A glutamate on the side of a helix sits in the midst of the site we are looking at, with a stretch of strand running alongside. The target is a small ubiquitin-related modifier from Anthemideae, and our binder is a nanobody. Every structure and binding effect described here comes from computation, and none has been measured.

Here is the target: MKPVKSEDKKPFGNQSVHINLKVKSQDGMEVSFRIKRNTKLQTLINEYCDKQSKETKGSVILLNGDHFSAEKTPDELEMEDGDEIEFMLHMDGGGGRSSWI

And here is the starting nanobody: QVQLVESGGGLVQAGGSLRLACIASGRTSGIYEMAWFRQAPGKEREFVAAILAYGSRTYYGESVKGRFTISRDNAKNTVYLQMNRLKPEDTAVYFCAASTTLSDGNLSESDYDFWGQGTQVTVSS

Here is the predicted structure of the unmutated complex.
Amino acid sequence: MKPVKSEDKKPFGNQSVHINLKVKSQDGMEVSFRIKRNTKLQTLINEYCDKQSKETKGSVILLNGDHFSAEKTPDELEMEDGDEIEFMLHMDGGGGRSSWI
Amino acid sequence: QVQLVESGGGLVQAGGSLRLACIASGRTSGIYEMAWFRQAPGKEREFVAAILAYGSRTYYGESVKGRFTISRDNAKNTVYLQMNRLKPEDTAVYFCAASTTLSDGNLSESDYDFWGQGTQVTVSS
């Protein structure tokens, strides 16, 4: 494991190694995370759900109003510090699993 | 604001087992990852194992994989390290550490914000 530079040793701009993200639920509650930029977002979402006693099954996770792959990292999604992820319960729709419409 | 206290170290014969505990106190709600590190005399501190604070995912150093198990009891604010089939090369001071940064097992030593004082484990042949 390589050490991450301390604040005393950081070149200015090294903050790209970590990112602060917010996860917001439908009721407006927020949980903030400091996360490495090379960490899959699935890890963050799983920890959020475990911390909040929520299930991941049937949920919708949005970045800037769009679906995203939780197998991607903040680097791969080009996320910025302070970005918000919306956690929403799956909305029941008629017609089974393809209820996009 | 977070204190970590290790216990359970001691002297054990090669092939034996030992269980370490790390009790966390203070403002622990911001801790997302906890780990064990070890340092033998004259050597650099070495990663041993880590566990996510809320989920069940665990991570192990190559030299201990299959022999050591990290676990957590959140009701007691305690992380455990079960060490089996101990070898003389496992002799070290074992440190508990905690981080406010979430990763998928990719934290470096410098990402751990809080450290215990360590507990000695000595494995005799």

We number sequentially along each chain, without an antibody scheme. That glutamate is the target's Glu47, sharing its helix with Thr43, Leu44, Asn46, Asp50 and Lys51. The binder's CDR2 lies against this helix, CDR3 follows the target's strand from Phe33 to Lys36, and CDR1 reaches both. Each step makes one change to the current lead, our best design so far.

## Step 1: Leu102Arg

Leu102Arg appears, in the model, to impair binding severely. This CDR3 leucine nestles among the target's Phe33, Thr43, Leu44 and Glu47, while its backbone hydrogen-bonds to the backbone of Arg34 and Lys36. With arginine, no reliable pose emerges. A long, charged side chain probably fits poorly in this partly hydrophobic hollow, even with Glu47 nearby.

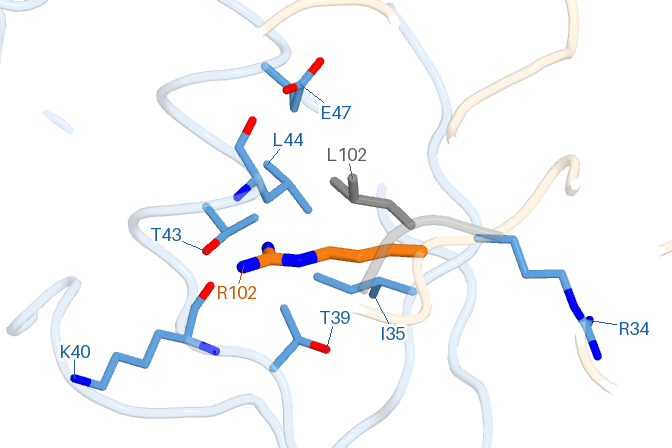
Leu102Arg laid onto the earlier pose near target Arg34, Thr43, Leu44 and Glu47, with the old side chain gray, the new one orange and target residues blue. Here and below, any dashes link polar atoms that lie close in one sampled model; the text follows the consensus of the predictions, so the two can differ.

## Step 2: Tyr54Asn

The Tyr54Asn variant's predicted binding parallels the current lead's. In CDR2, the tyrosine rests against target Glu47, Asp50 and Lys51, with a backbone hydrogen bond to Glu47. Asparagine keeps no lasting contact, the pose moves, and the binder's Tyr32 loses its bond to Lys51. The contacts do not explain why so much can go at so little cost. We keep tyrosine.

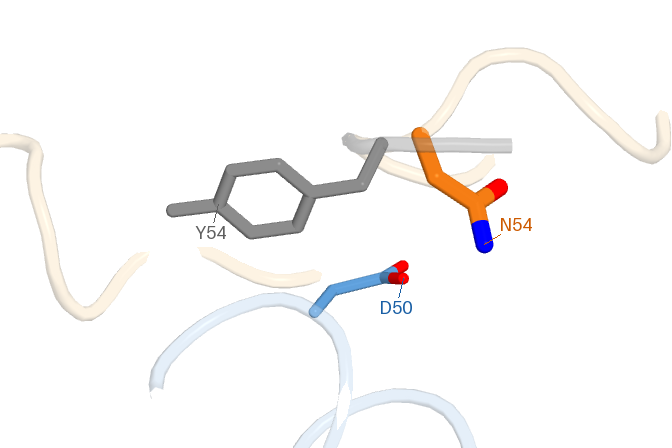
Tyr54Asn near target Asp50, with the old binder laid onto the new pose.

## Step 3: Leu107Ile

Introduced into the current lead, Leu107Ile produces no net change in computed binding. Isoleucine gives up this CDR3 leucine's contact with target Lys36, and the binder's Leu102 loses its backbone bond to the same lysine. Meanwhile, binder Thr101 gains contact with target His18, which may compensate. Leucine stays.

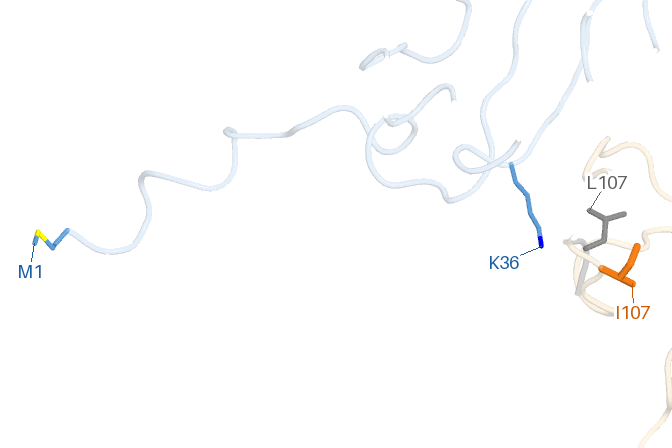
Leu107Ile with target Met1 and Lys36.

## Step 4: Leu102Pro

With Leu102Pro present, the binder's hold is expected to loosen sharply. The leucine's contacts with helix and strand give way to a complex the model cannot place with confidence. Proline is too short to reach as leucine does, and it has no backbone NH to donate, so it plausibly spoils both the packing and the pairing with the target's strand.

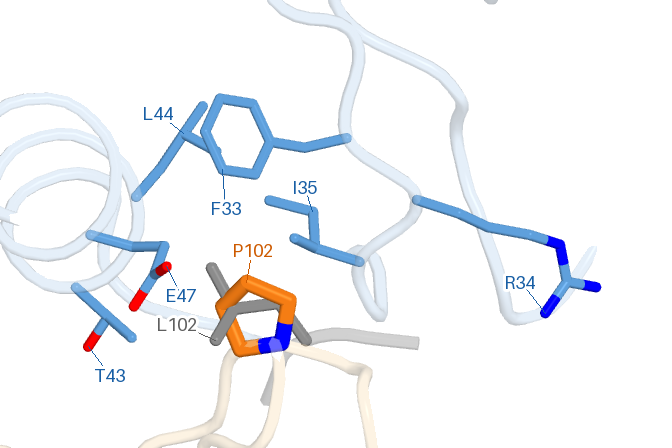
Leu102Pro among target Phe33, Arg34, Ile35, Thr43, Leu44 and Glu47.

## Step 5: Asp111Tyr

The binder bearing Asp111Tyr falls far below the current lead in predicted binding. This CDR3 aspartate forms a salt bridge with target Lys36 and a hydrogen bond with His18. Tyrosine leaves no dependable pose. Losing the charge that complements the lysine is a likely cause, though the ring's bulk may contribute.

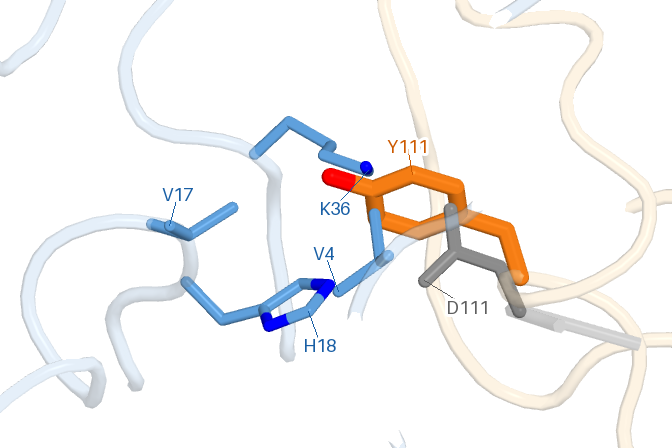
Asp111Tyr laid onto the earlier pose, near target His18 and Lys36.

## Step 6: Ser103Thr

Ser103Thr appears to weaken the modelled binding. Threonine touches target Lys36 just as serine does, but its CDR3 neighbours adjust: Asp104 gains contact with target Thr39, and Leu107 leaves Lys36. That last contact also disappears in step 3 without a penalty, so it is hardly a full explanation. Perhaps the added methyl group strains the loop.

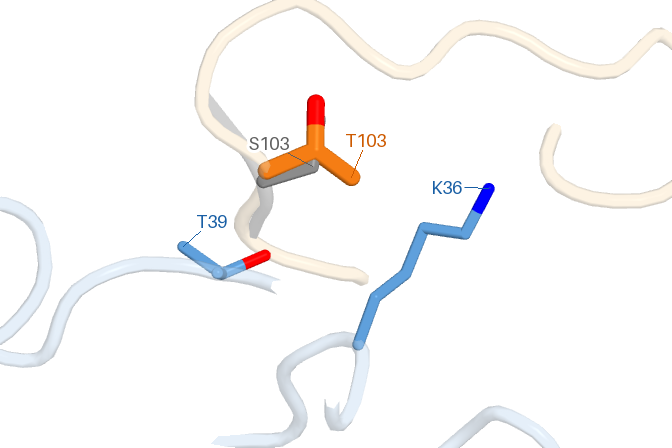
Ser103Thr with target Lys36 and Thr39.

## Step 7: Gly55Ile

The Gly55Ile variant's computed binding matches the current lead's. Glycine, in CDR2, offers only a backbone hydrogen bond to target Glu47. Isoleucine keeps that bond and adds contact with Asn46 and Glu47. So there is room for a side chain, but a hydrocarbon seems to earn little on this polar face. Glycine stays.

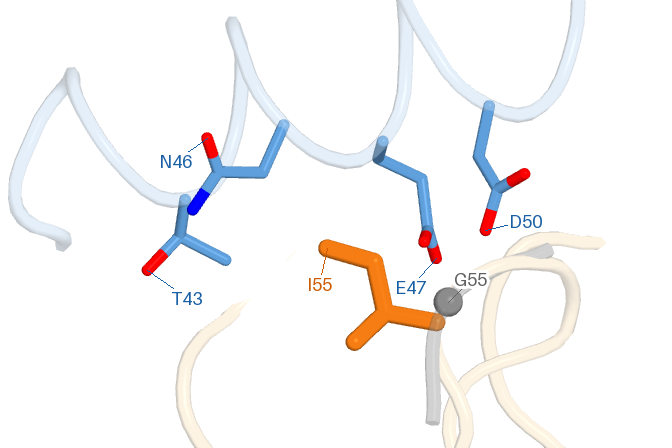
Gly55Ile beside target Thr43, Asn46, Glu47 and Asp50.

## Step 8: Leu102Tyr

Placed in the current lead, Leu102Tyr produces a large loss in predicted binding. Where leucine fits between the target's Phe33 and its helix, tyrosine yields no trustworthy pose, perhaps because its rigid ring is too large. Charged, cyclic and aromatic replacements all fare badly, which suggests a hollow closely matched to leucine.

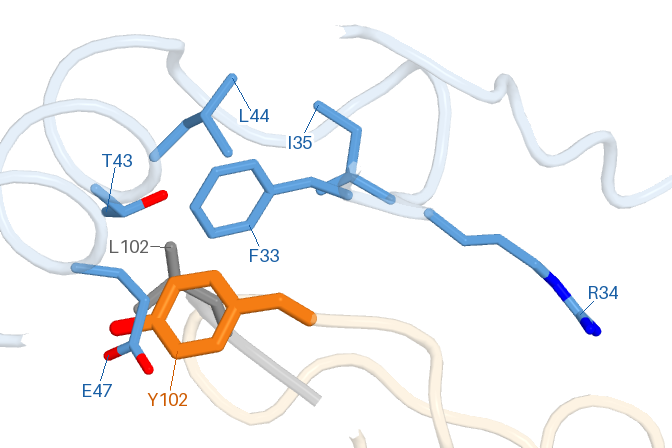
Leu102Tyr among target Phe33, Ile35, Thr43, Leu44 and Glu47.

## Step 9: Tyr32Arg

With Tyr32Arg in place, the predicted hold loosens. This CDR1 tyrosine leans on target Phe33 and hydrogen-bonds to Lys51 and the backbone of Ser32. Arginine keeps the Phe33 contact but trades those bonds for packing and a salt bridge with Glu47. The pose shifts, and binder Asp104 meets target Thr39. Notice that a new salt bridge need not pay, possibly because here it brings a positive charge close to Lys51.

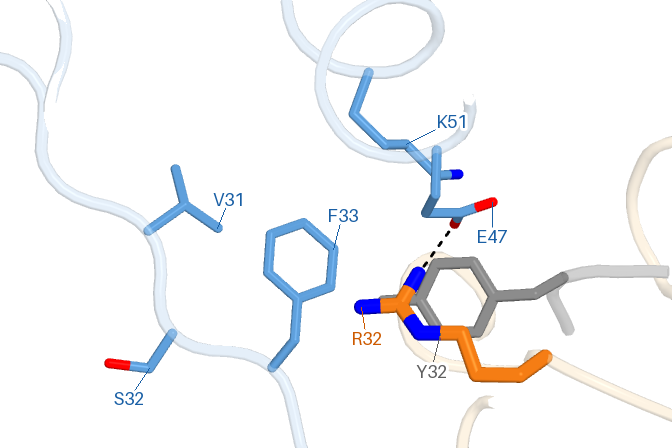
Tyr32Arg near target Ser32, Phe33, Glu47 and Lys51.

## Step 10: Ser108Thr

The binder bearing Ser108Thr underperforms the current lead in computed binding. Serine, on the fringe of CDR3's footprint, only grazes target Lys2 and Lys36, and threonine grazes just Lys36. Over in CDR2, Tyr54 loses contact with target Asp50. These small differences do not readily account for the decline.

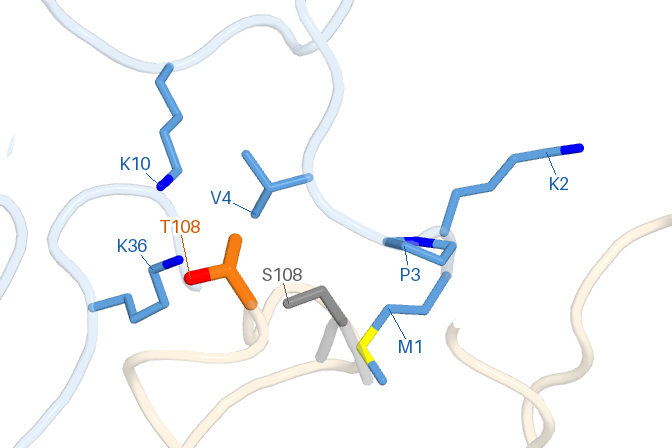
Ser108Thr near target Lys2, Pro3, Val4 and Lys36.

## Step 11: Thr100Glu

Thr100Glu appears to improve predicted binding, and it becomes the current lead. Both the old and the new CDR3 side chain merely brush target Arg34, although the pose shifts. The contacts therefore do not explain the gain. A negative charge near that arginine could help through longer-range attraction, but that is an inference. We carry Glu100 forward.

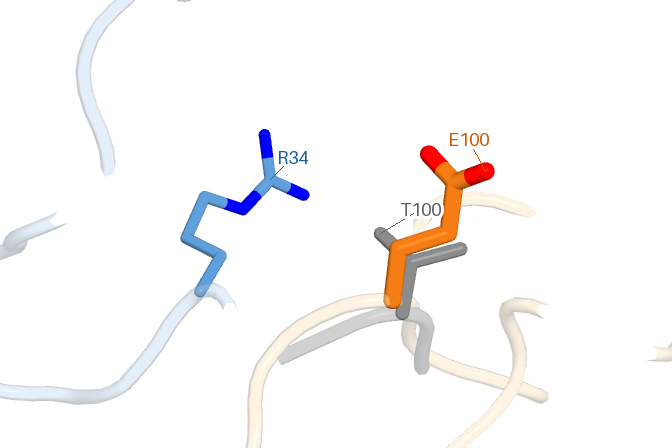
Thr100Glu beside target Arg34.

## Step 12: Tyr32Phe

The Tyr32Phe variant's modelled binding falls short of the current lead's. Phenylalanine still rests on target Phe33, but without the hydroxyl it cannot bond to Lys51 or the Ser32 backbone. The binder's Tyr54 picks up a hydrogen bond to Lys51, evidently without making up the difference. This spot may prefer a side chain with a polar tip.

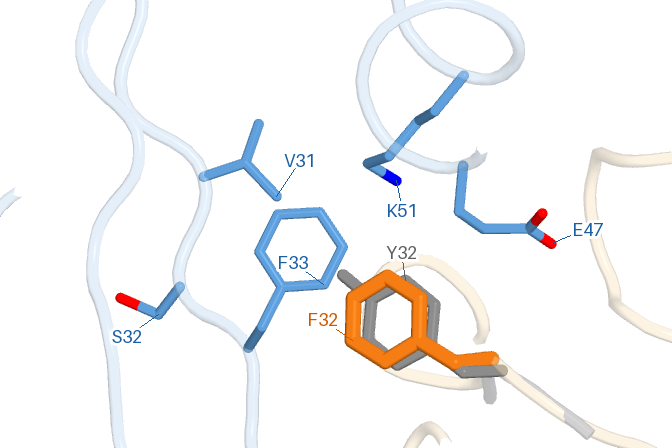
Tyr32Phe near target Ser32, Phe33 and Lys51.

## Step 13: Asp104Tyr

Introduced into the current lead, Asp104Tyr produces a steep drop in computed binding. In the lead, this CDR3 aspartate touches and hydrogen-bonds to target Thr43 on the helix. With tyrosine, the model finds no convincing arrangement. A compact hydrogen-bond acceptor probably suits this corner better than a bulky ring.

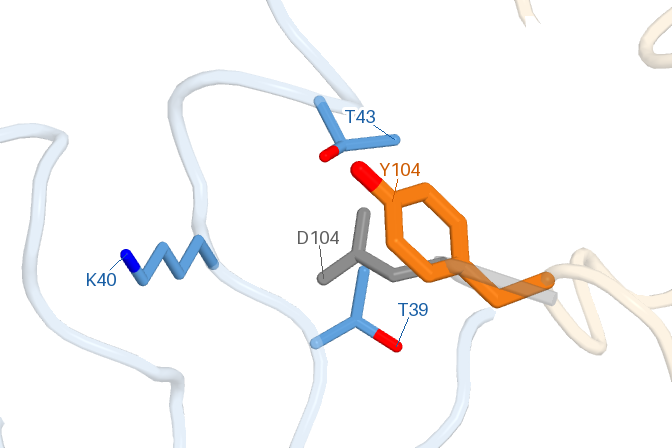
Asp104Tyr laid onto the earlier pose, near target Thr39, Lys40 and Thr43.

## Step 14: Tyr32Gln

With Tyr32Gln present, the binder's grip is predicted to hold. Glutamine retains the contact with target Phe33 and loses both of tyrosine's hydrogen bonds. Binder Ser29 loses its backbone bond to Lys51, Ala53 and Tyr54 each give up a contact with Glu47, and Asp104 gains one with Thr39.

So those missing tyrosine bonds cannot alone explain the phenylalanine result. A neutral, polar tip may suit these surroundings even without steady bonds. We keep tyrosine.

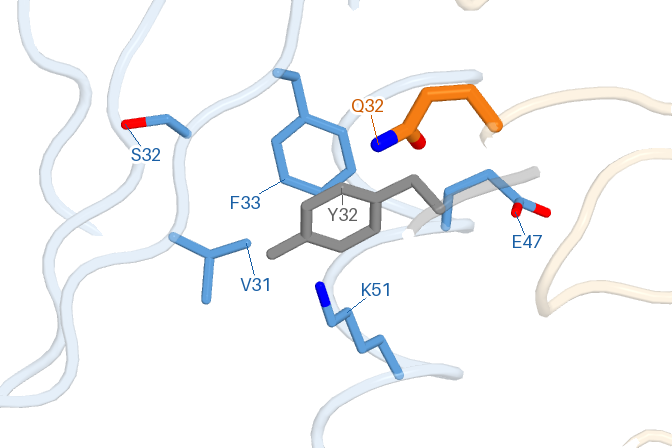
Tyr32Gln near target Ser32, Phe33, Glu47 and Lys51.

## Step 15: Gly55Ile with Glu100 in place

The binder bearing Gly55Ile underperforms the current lead in predicted binding. Isoleucine preserves glycine's backbone bond to target Glu47 and touches Asn46, Glu47 and Asp50, while binder Arg57 gains a hydrogen bond to Thr43. Yet a change that is neutral in step 7 now costs something. The added contacts do not tell us why, but the background evidently matters.

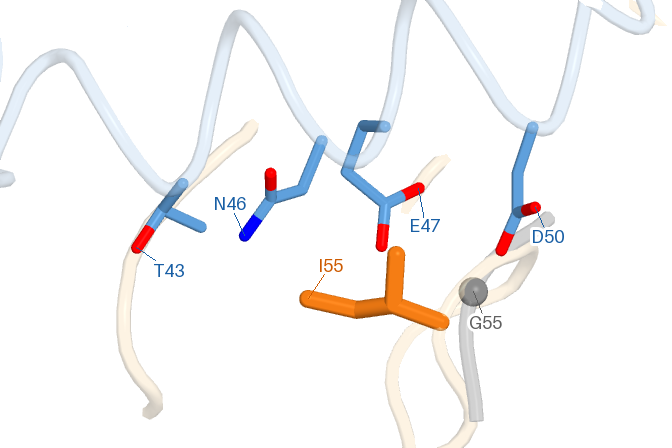
Gly55Ile beside target Thr43, Asn46, Glu47 and Asp50.

## Step 16: Leu52Asn

Leu52Asn appears to impair modelled binding badly. This CDR2 leucine lies against target Glu47, whereas asparagine makes no persistent contact. The pose moves, binder Ala53 and Tyr54 lose their backbone bonds to Glu47, and Tyr54 leaves Lys51. New contacts, from binder Tyr32 to Glu47 and from Asp104 to Thr39, do not rescue it. Leucine may be seating the whole loop against the helix.

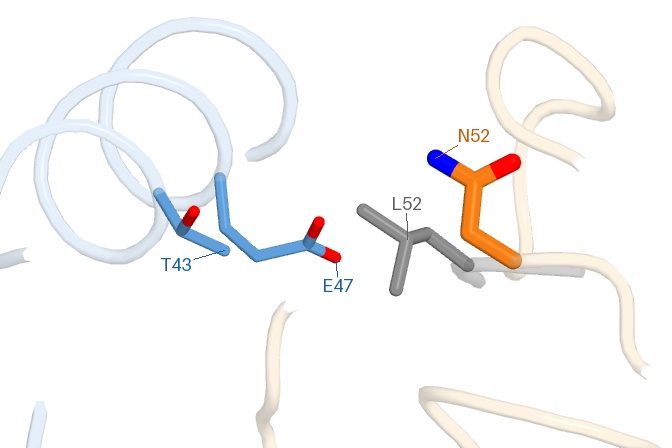
Leu52Asn near target Thr43 and Glu47.

## Step 17: Gly55Thr

The Gly55Thr variant's predicted binding outperforms the current lead's, so we carry it forward. Threonine keeps glycine's backbone bond to target Glu47, touches Asn46, Glu47 and Asp50, and adds a side-chain hydrogen bond to Glu47. As the pose shifts, binder Ala53 loses its backbone bond to Glu47, and Asp104 moves its packing from Thr43 to Thr39.

Compare isoleucine, which touches the same residues on the same background and loses ground. The likely difference is threonine's hydroxyl, a natural partner for a carboxylate, perhaps helped by its smaller size.

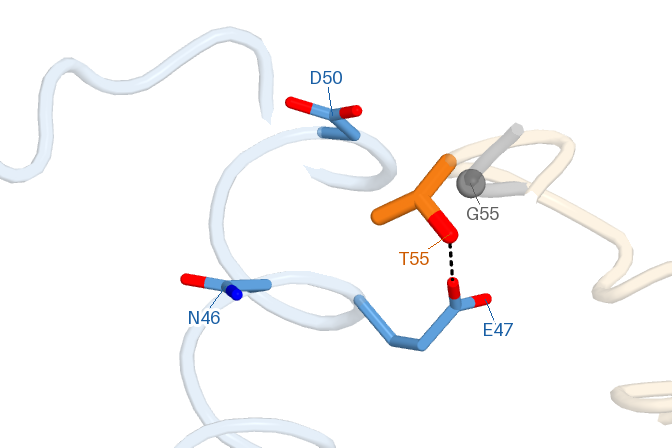
Gly55Thr beside target Asn46, Glu47 and Asp50.

## Step 18: Arg57Leu

Introduced into the current lead, Arg57Leu produces no net change in expected binding. The CDR2 arginine only skims target Thr43, and leucine makes no steady contact. This position seems to lie at the margin of the interface, and we keep arginine.

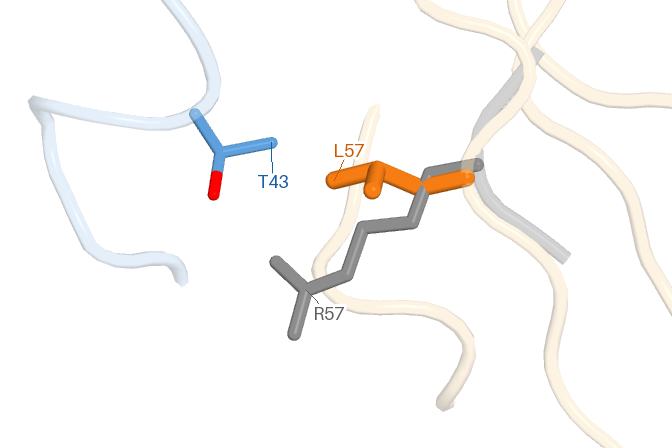
Arg57Leu near target Thr43.

## What this target asks of a binder

The best design overall is Gly55Thr+Thr100Glu. Its predicted binding is far better than the starting nanobody's, and its modelled interface is moderately confident.

Here is its sequence: QVQLVESGGGLVQAGGSLRLACIASGRTSGIYEMAWFRQAPGKEREFVAAILAYTSRTYYGESVKGRFTISRDNAKNTVYLQMNRLKPEDTAVYFCAASETLSDGNLSESDYDFWGQGTQVTVSS

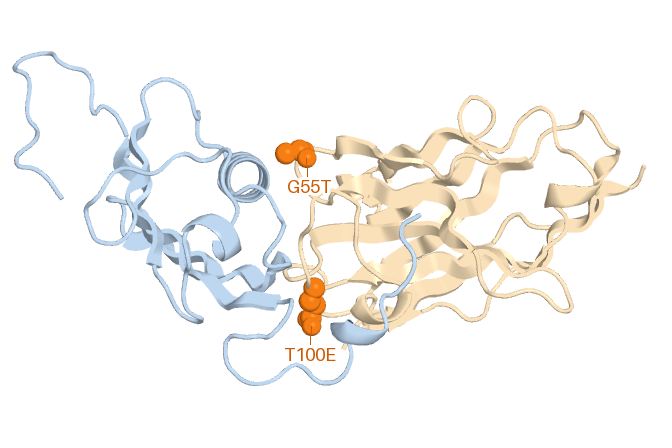
The whole final complex, with the target pale blue, the binder pale orange and the side chains that differ from the start as orange spheres.

The predictions favor a CDR3 anchored by Leu102, its backbone paired with the target's strand and its medium-sized aliphatic side chain tucked between strand and helix. Around it they favor acids: binder Asp111 for target Lys36 and His18, Asp104 for Thr43 and the Lys40 backbone, and Glu100 near Arg34. The binder's Thr101 and Asp113 also engage that arginine, though neither is varied here.

On the helix, the predictions favor surrounding target Glu47 with the binder's hydrophobic Leu52 and a small hydrogen-bond donor, threonine, at 55. Binder position 32, beside target Phe33, does best with a neutral side chain with a polar tip, tyrosine or glutamine. Binder positions 54, 57 and 107 tolerate the replacements tried.

In the binder, the predictions argue most strongly against arginine, proline or tyrosine at 102, tyrosine at 104 or 111, and asparagine at 52. They also discourage arginine or phenylalanine at 32, threonine at 103 or 108, and isoleucine at 55, where extra contact helps only when it comes with suitable chemistry.